# Nanobody variants against a nuclear transport factor 2 family protein

Target, a nuclear transport factor 2 family protein from Gammaproteobacteria: MEHTLIQAVIDAEQQLRSAMVCSNIETLHDLLADELIFINHLGHRVSKQEDIALHQSGLLSITSIALSGMQVHAYGDCGLVHVNADITANYQGAESNGCFAFSRVWLKKGQKVQVISAQSTPVVA

Starting nanobody (VHH), numbered sequentially along the chain: QLQLVESGGGLVQAGGSMRLSCAASRNIDNFVVGWHRQAPGKQRELVAKIYGTRTYYADSVKGRFTISRDNTKNTVYLQMNSLKVEDTAVYYCAAVDMEEILLYWGQGTQVTVSS

Predicted starting complex, target first:
């Protein structure tokens, strides 16, 4: 049971990464809980709807996300994820790169998991 | 907080021209600014965007629309030439702050192209 939840969260983390790179709005709707609060790298609180609207806008494109150092812990129906992400974004030929430490809480909702809380912090080299 | 106010919309005959303005409440030099449109019953789509001197246009408007900015007025423009009935939509100005990665929208301006 604990290993099943951990594997589901690991799989969901890869689906989230892919959805953000492909701007797959339908998958983002499935993976993000309606009650999500994401605290971005500058301390701003971002809702599910605001995060999806950013991807839908087409103003910024994420070209790659490389995950490393993933740690997953299960507590009841929650999976806690800590992971580093190297993110590359492109806007009209200009690239921007950053490394961020993410903390995400996934909650089991029936046969699926959704992110209910997330926070990112810049990783300074 | 950023406020965006669109102006310049209205009724225009097919083949005509119109210029939309998006006035920002503060400096937008470090923003990606875009024009989107939403026709009735359709999803909002990106029409054009600008960051610094770099521009992008959707295929449906390339060659007919020009996005530009006047940083002294904190204003971004969309010049629309050779307008078609299918360009009829509410046009929205949108901006993303490149440091905070926050999306801001204007309230929209209606463009109606009559045949």
């Amino acid at each position: 049971m604990e290993h099943t939840l951990i594997q589901a969260v690991i799989d969901a983390e890869q689906q989230l990464r892919s959805a953000m790179v492909c701007s797959n709005i339908e998958t983002l709707h499935d993976l993000l809980a309606d009650e999500l609060i994401f605290i971005n790298h500058l301390g701003h609180r971002v809702s599910k709807q605001e995060d999806i609207a950013l991807h839908q806008s087409g103003l910024l494109s994420i070209t790659s996300i490389a995950l490393s150092g993933m740690q997953v812990h299960a507590y009841g129906d929650c999976g806690l994820v800590h992971v580093n992400a190297d993110i590359t974004a492109n806007y009209q030929g200009a690239e921007s790169n950053g490394c961020f430490a993410f903390s995400r809480v996934w909650l089991k909702k029936g046969q699926k998991v959704q992110v209910i809380s997330a926070q990112s912090t810049p990783v300074v080299a | 907080q950023l406020q965006l106010v669109e102006s310049g919309g209205g009724l225009v005959q097919a083949g005509g021209s119109m210029r939309l303005s998006c006035a920002a409440s503060r400096n937008i030099d470090n923003f990606v600014v875009g024009w989107h449109r939403q026709a009735p019953g359709k999803q909002r789509e990106l029409v054009a965007k600008i960051y610094g001197t770099r521009t992008y246009y959707a295929d449906s408007v390339k060659g007919r629309f020009t996005i530009s900015r006047d940083n002294t007025k904190n204003t971004v423009y969309l010049q629309m030439n050779s307008l078609k009935v299918e360009d009829t939509a509410v046009y929205y100005c949108a901006a993303v702050d490149m440091e905070e990665i926050l999306l801001y929208w204007g309230q929209g301006t209606q463009v109606t192209v009559s045949s």

All structures and effects on binding were computed predictions rather than measurements.

Step 1. V96E, in the nanobody's CDR3, was predicted to impair binding severely. The valine had rested against L54, L59 and L60 of the target, and the variant could not be placed reliably. Burying a carboxylate among these leucines would probably cost hydration with no opposite charge to compensate. The starting design remained the running best.

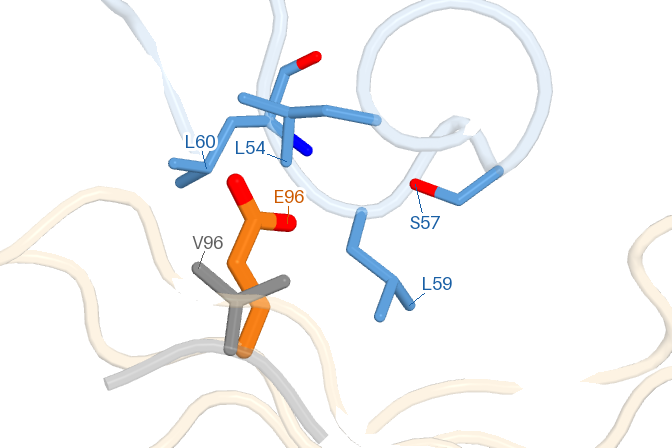
V96E near target L54, S57, L59 and L60, with the old side chain in gray, the new one in orange and target residues in blue. The close-ups each come from a single predicted structure, whose polar contacts are dashed; some don't hold up in repeat predictions, and the text doesn't count them.

Step 2. M98Y, also in CDR3, was predicted to impair binding greatly and was dropped. Methionine had packed against target L60 and Y91, whereas the tyrosine variant gave no dependable complex. A rigid ring may have been unable to fit where a flexible, unbranched chain could.

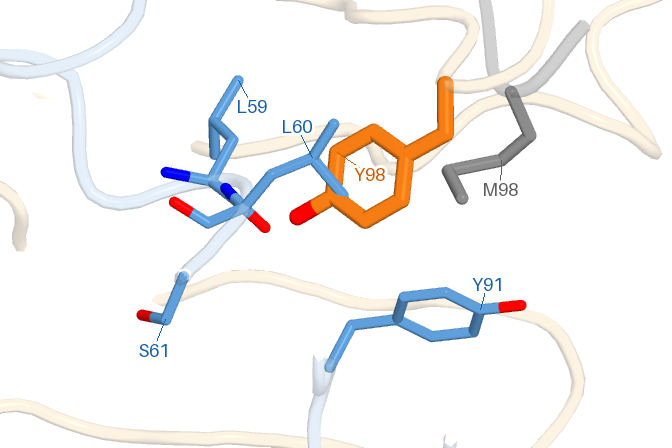
M98Y with target residues L59, L60, S61 and Y91.

Step 3. For L102Y in CDR3, the prediction was a large impairment of binding. The leucine had lain against H44 on a target strand. No trustworthy model showed where the tyrosine went, so a poor fit of the larger ring was only a possibility. Leucine was retained.

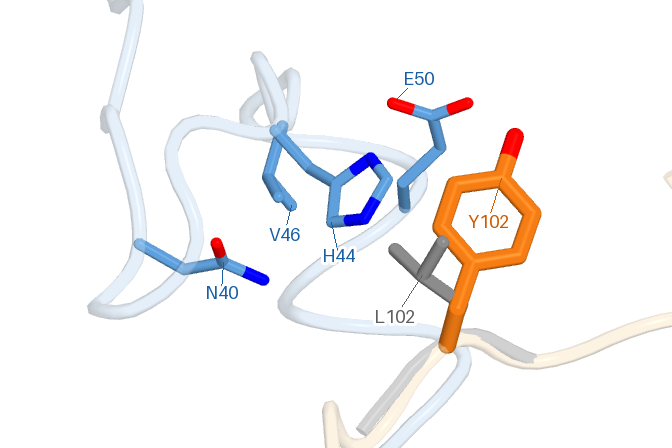
L102Y beside target N40, H44, V46 and E50.

Step 4. L102D was predicted to impair binding sharply and was not kept. With aspartate replacing the leucine that had covered target H44, the nanobody had no well-defined placement. The failure of both a short acid and a large aromatic suggested a preference for a medium-sized aliphatic side chain.

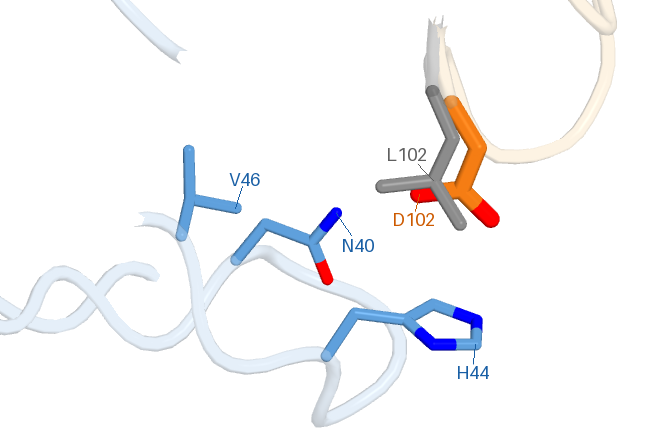
L102D beside target N40, H44 and V46.

Step 5. R54S/L102D, spanning CDR2 and CDR3, was predicted to impair binding severely and was discarded. Nanobody R54 had hydrogen-bonded to the backbone of target Q92 and leaned on Q92 and A94, while L102 had met target H44. The variant's complex was uncertain. Because L102D alone had been very damaging, little could be inferred about the serine.

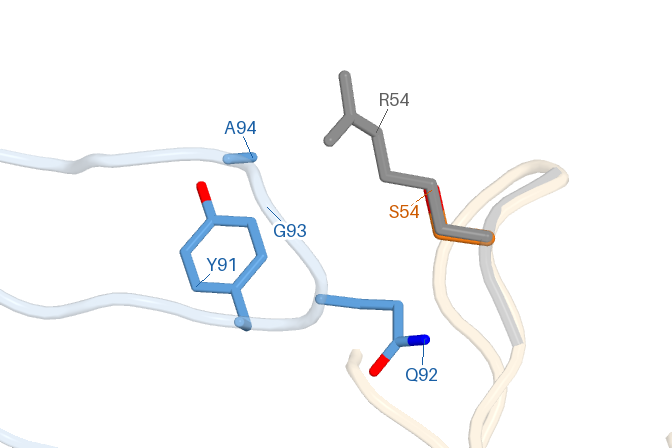
R54S with target residues Y91, Q92, G93 and A94.

Step 6. Y51R in CDR2 brought a large predicted impairment of binding and was rejected. The tyrosine had packed against target Y91, and no reliable arrangement emerged with arginine. A long, charged side chain may have been hard to accommodate beside that ring.

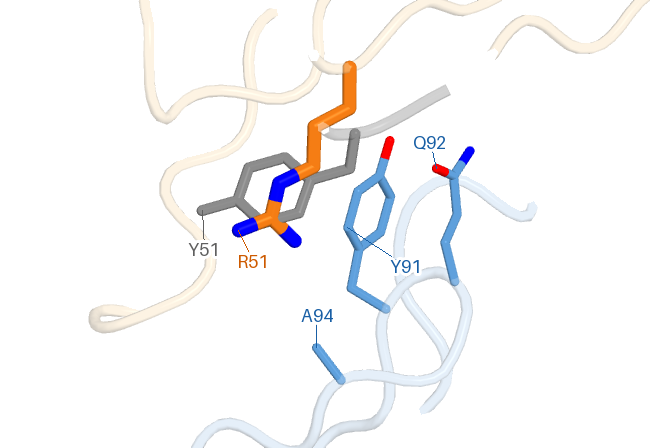
Y51R near Y91, Q92 and A94 of the target.

Step 7. Y51N was predicted to improve binding. Packing against target Y91 gave way to hydrogen bonds with the backbone of target N90 and Q92. A short, neutral amide seemed to suit this stretch of main chain better than tyrosine or arginine. Although nanobody R54 lost contact with target A94, and nanobody I101 with target L60, the variant became the running best.

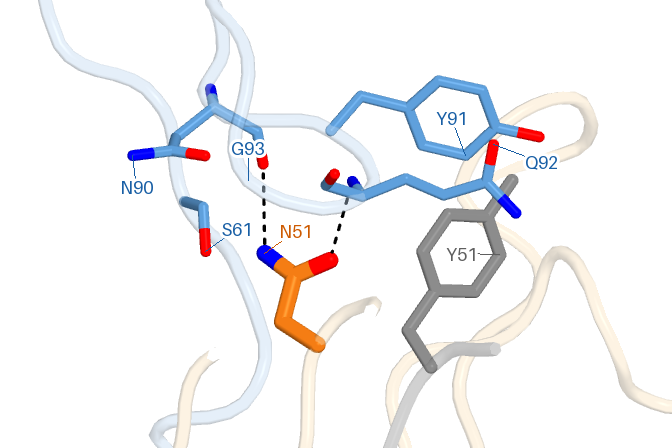
Y51N with target residues S61, N90, Y91, Q92 and G93.

Step 8. Together, the CDR3 mutations E99A/L103F were predicted to impair binding greatly. Nanobody E99 had bonded to target H41 through its backbone, and L103 had sat against A53, L54 and S57 on a target helix. Alanine could in principle keep a backbone bond, whereas phenylalanine might crowd the helix, but the pair gave no credible complex and its effects could not be separated. Neither was kept.

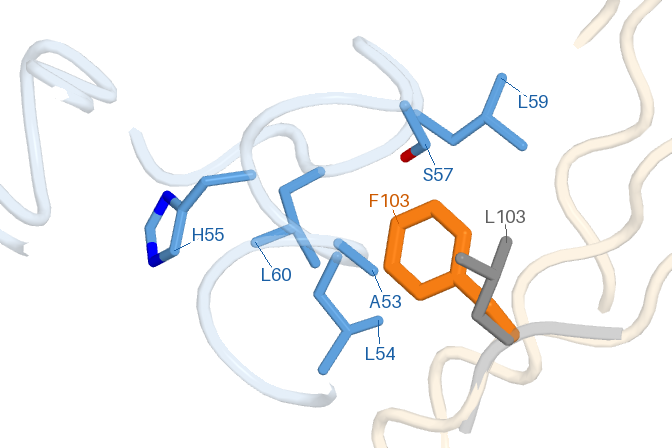
L103F near target A53, L54, H55, S57, L59 and L60.

Step 9. Y56G in CDR2 was predicted to improve binding greatly. The tyrosine had made no consistent target contact, and glycine only grazed target Q92. The gains appeared nearby: nanobody K49 now packed against and hydrogen-bonded to target Q92, and N51 bonded to the backbone of target Y91. Removing the ring, or freeing the backbone, may have let CDR2 settle more closely. The running best now carried Y51N/Y56G.

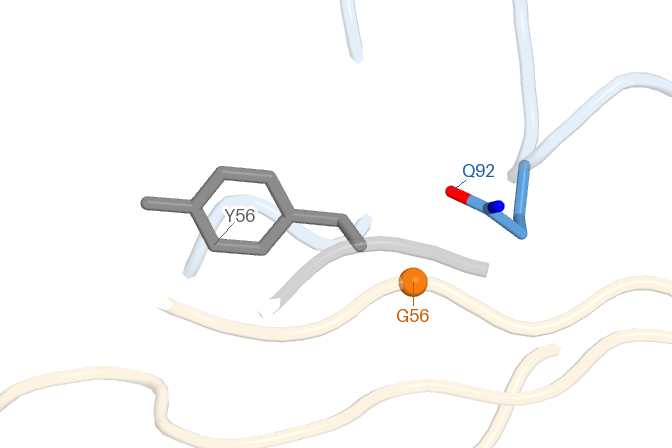
Y56G and target residue Q92.

Step 10. With N51G/E100Y, in CDR2 and CDR3, binding was predicted to be severely impaired. Nanobody N51 had bonded to the backbone of target Y91 and touched Q92, while E100 had used its own backbone to bond to target N40 and had packed against L42. The variant could not be positioned with confidence and was set aside. The missing amide, the added ring or both could have been responsible.

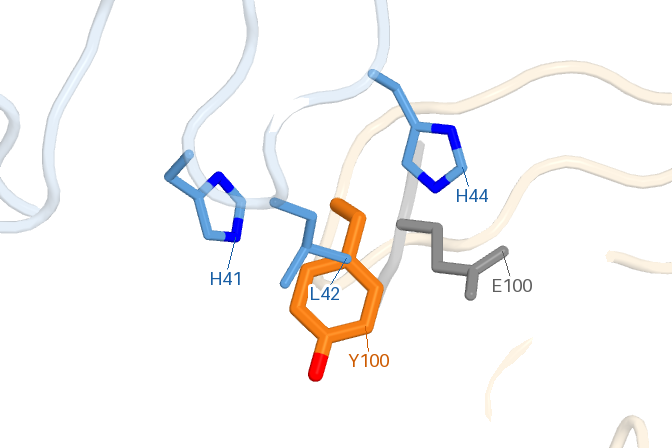
E100Y with target residues H41, L42 and H44.

Step 11. M98Q/E100S in CDR3 was predicted to improve binding. Glutamine preserved methionine's packing against target Y91, and serine kept the backbone bond to target N40 while giving up contact with L42. Nanobody V96 also lost a contact with target Y91. These changes did not explain the gain, and neither mutation was tested alone. Both joined Y51N/Y56G in the running best.

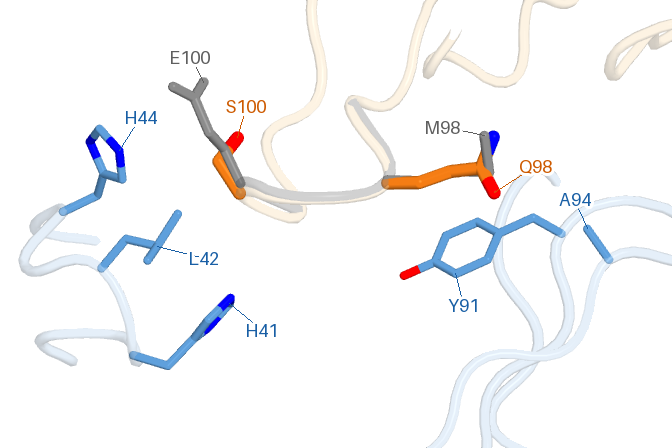
M98Q/E100S near target H41, L42, H44, Y91 and A94.

Step 12. V33R, in CDR1, was predicted to impair binding and was not adopted. Valine and arginine each only brushed target L59, so the contacts offered no explanation. An indirect effect on neighboring nanobody residues was possible.

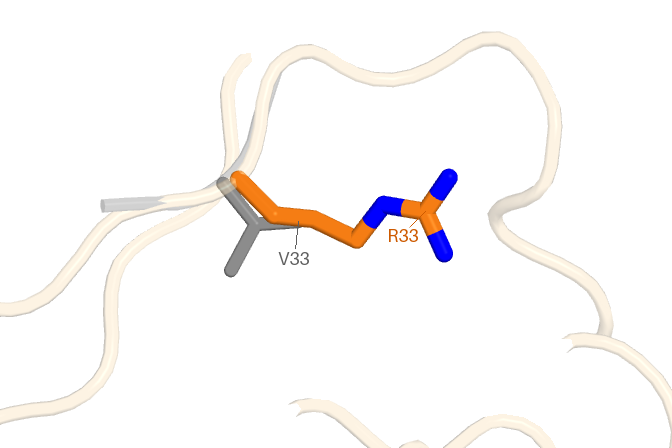
V33R, with no target residue near enough to be drawn.

Step 13. S100Y in CDR3 led to a large predicted impairment of binding. Tyrosine kept the backbone bond to target N40 and added packing against L42 and H44. Elsewhere, however, nanobody K49 lost its bond and packing with target Q92, and N51 switched from the backbone of target Y91 to that of N90 and Q92. The backbone of nanobody D29 also gained a bond to target Q92. The ring may have won local contact by unsettling CDR2, and serine was retained.

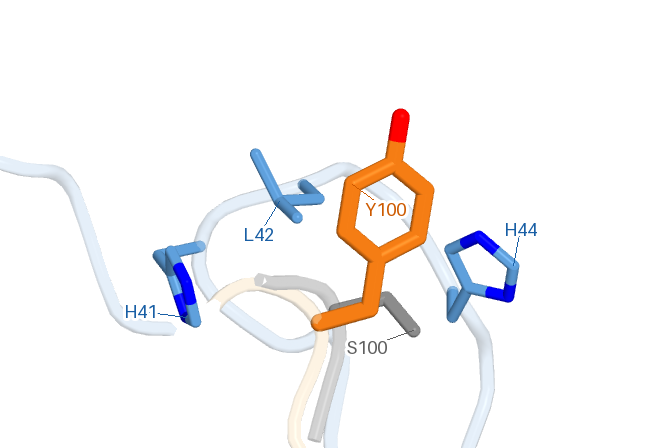
S100Y beside target H41, L42 and H44.

Step 14. L102Y, now made in the updated running best, was predicted to impair binding strongly. Tyrosine preserved the contact with target H44, reached V46 and hydrogen-bonded to target E50. Nanobody V96 and S100 also gained packing against target Y91 and L42, respectively. The added contacts did not account for the result, which nevertheless agreed with step 3. Leucine stayed.

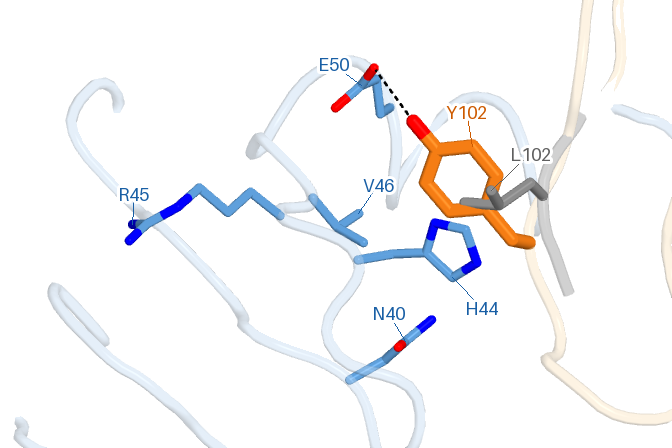
L102Y with target residues N40, H44, R45, V46 and E50.

Step 15. T55Q/L103D, in CDR2 and CDR3, was predicted to impair binding severely and was dropped. The backbone of nanobody T55 had bonded to target Q92, and L103 had covered target A53, L54 and S57. No dependable structure resulted. Placing a charge against that largely nonpolar helical patch was a plausible cause, although a contribution from T55Q could not be excluded.

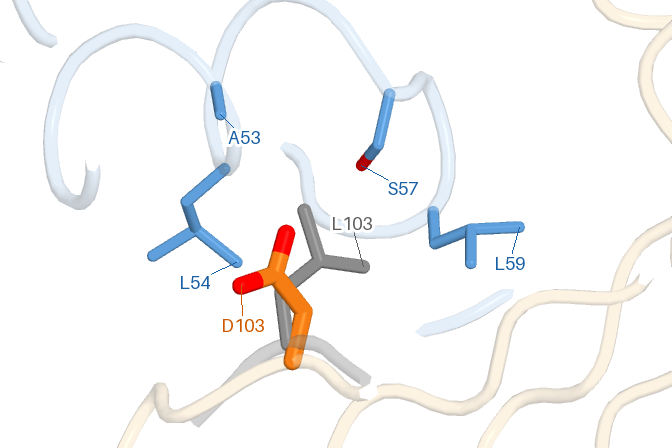
L103D near target A53, L54, S57 and L59.

Step 16. I101K in CDR3 was predicted to leave binding essentially unchanged. Isoleucine had contacted target H41 and L54, whereas lysine kept H41 and exchanged L54 for packing and a hydrogen bond with target Y91. Its methylene chain and polar tip may together have offset the lost contact. The running best kept isoleucine.

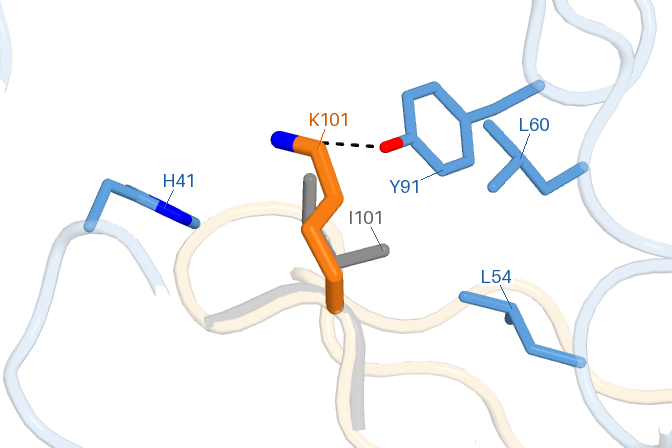
I101K with target residues H41, L54, L60 and Y91.

Step 17. For R54G in CDR2, impaired binding was predicted. Arginine had lain along Q92 and G93 in a target loop, while glycine scarcely reached Q92. Nanobody N51 gained packing against target Q92, but K49 lost its hydrogen bond to that residue. The long side chain may have helped hold the loop against CDR2, and it was retained.

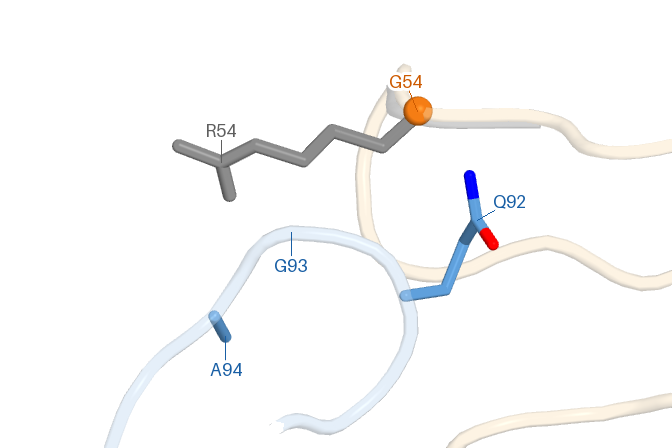
R54G beside target Q92, G93 and A94.

Step 18. L103F, on its own, was predicted to impair binding greatly and was rejected. The CDR3 leucine had fitted against target A53, L54 and S57, and the variant had no convincing placement. Since phenylalanine is also hydrophobic, size and shape probably mattered here. This mutation might therefore have been enough to explain step 8, though the background differed.

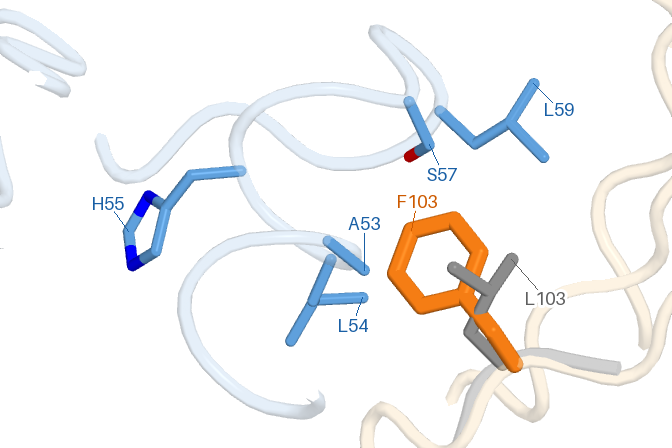
L103F near target A53, L54, H55, S57 and L59.

Step 19. The CDR2 pair K49D/N51I was predicted to impair binding severely. Lysine had bonded to target Q92 and the G58 backbone and packed against L59 and Q92, while asparagine had bonded to the target's Y91 backbone. The nanobody was now modelled in a different pose, with aspartate bonding to target H3 and T4 and packing against them and Q7, and isoleucine touching T4. This shift probably reflected loss of the original polar anchors. Neither mutation could be blamed separately, and neither was kept.

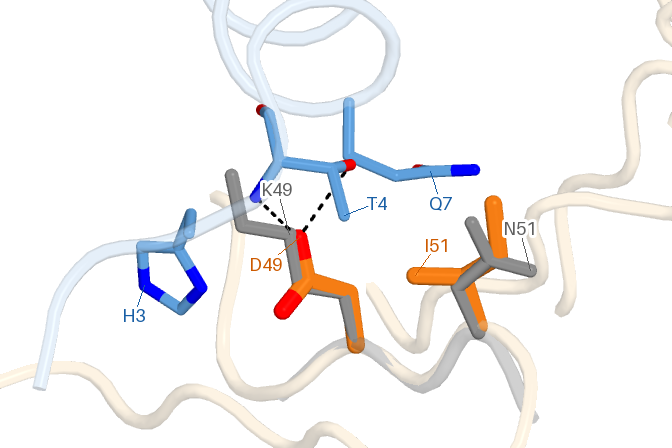
K49D/N51I with target residues H3, T4 and Q7.

The best design overall was the variant from step 11, carrying Y51N/Y56G/M98Q/E100S. It was predicted to bind far better than the starting design, and its interface was modelled with confidence.

Final sequence: QLQLVESGGGLVQAGGSMRLSCAASRNIDNFVVGWHRQAPGKQRELVAKINGTRTGYADSVKGRFTISRDNTKNTVYLQMNSLKVEDTAVYYCAAVDQESILLYWGQGTQVTVSS

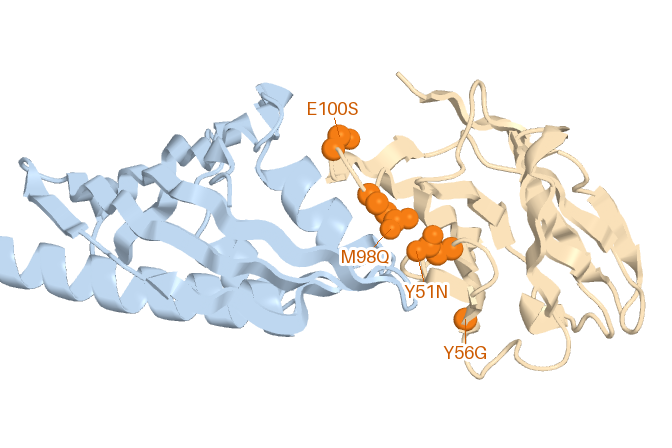
The whole final complex, with the target in pale blue, the nanobody in pale orange and side chains that differ from the start as orange spheres.

Taken together, the predictions favored compact aliphatic side chains against the target's leucine-rich helix and loop, with nanobody V96 on target L54 and L59, and nanobody L103 on target A53, L54 and S57. Leucine was likewise preferred at nanobody position 102, over target H44. Nanobody V32 and framework residues H36 and L46 also contacted the target's S57 to L59 segment, but were never varied.

Around target Y91 and Q92, the favored binder offered polar contacts from CDR2: lysine at 49 bridging target G58 and Q92, a short amide at 51, arginine at 54 and a backbone bond from T55, with glycine at 56. In CDR3, positions 99 and 100 bonded through their backbones to target H41 and N40, respectively. Glutamine at 98 and serine at 100 were favored as a pair, and position 101 accepted either isoleucine or lysine.

The predictions argued against acidic residues at nanobody positions 96 and 102, and probably 103, against arginine at 33 or 51, and against removing the side chain at 54. They also disfavored the aromatic residues tried at 98, 100, 102 and 103, even where the larger side chain touched more of the target.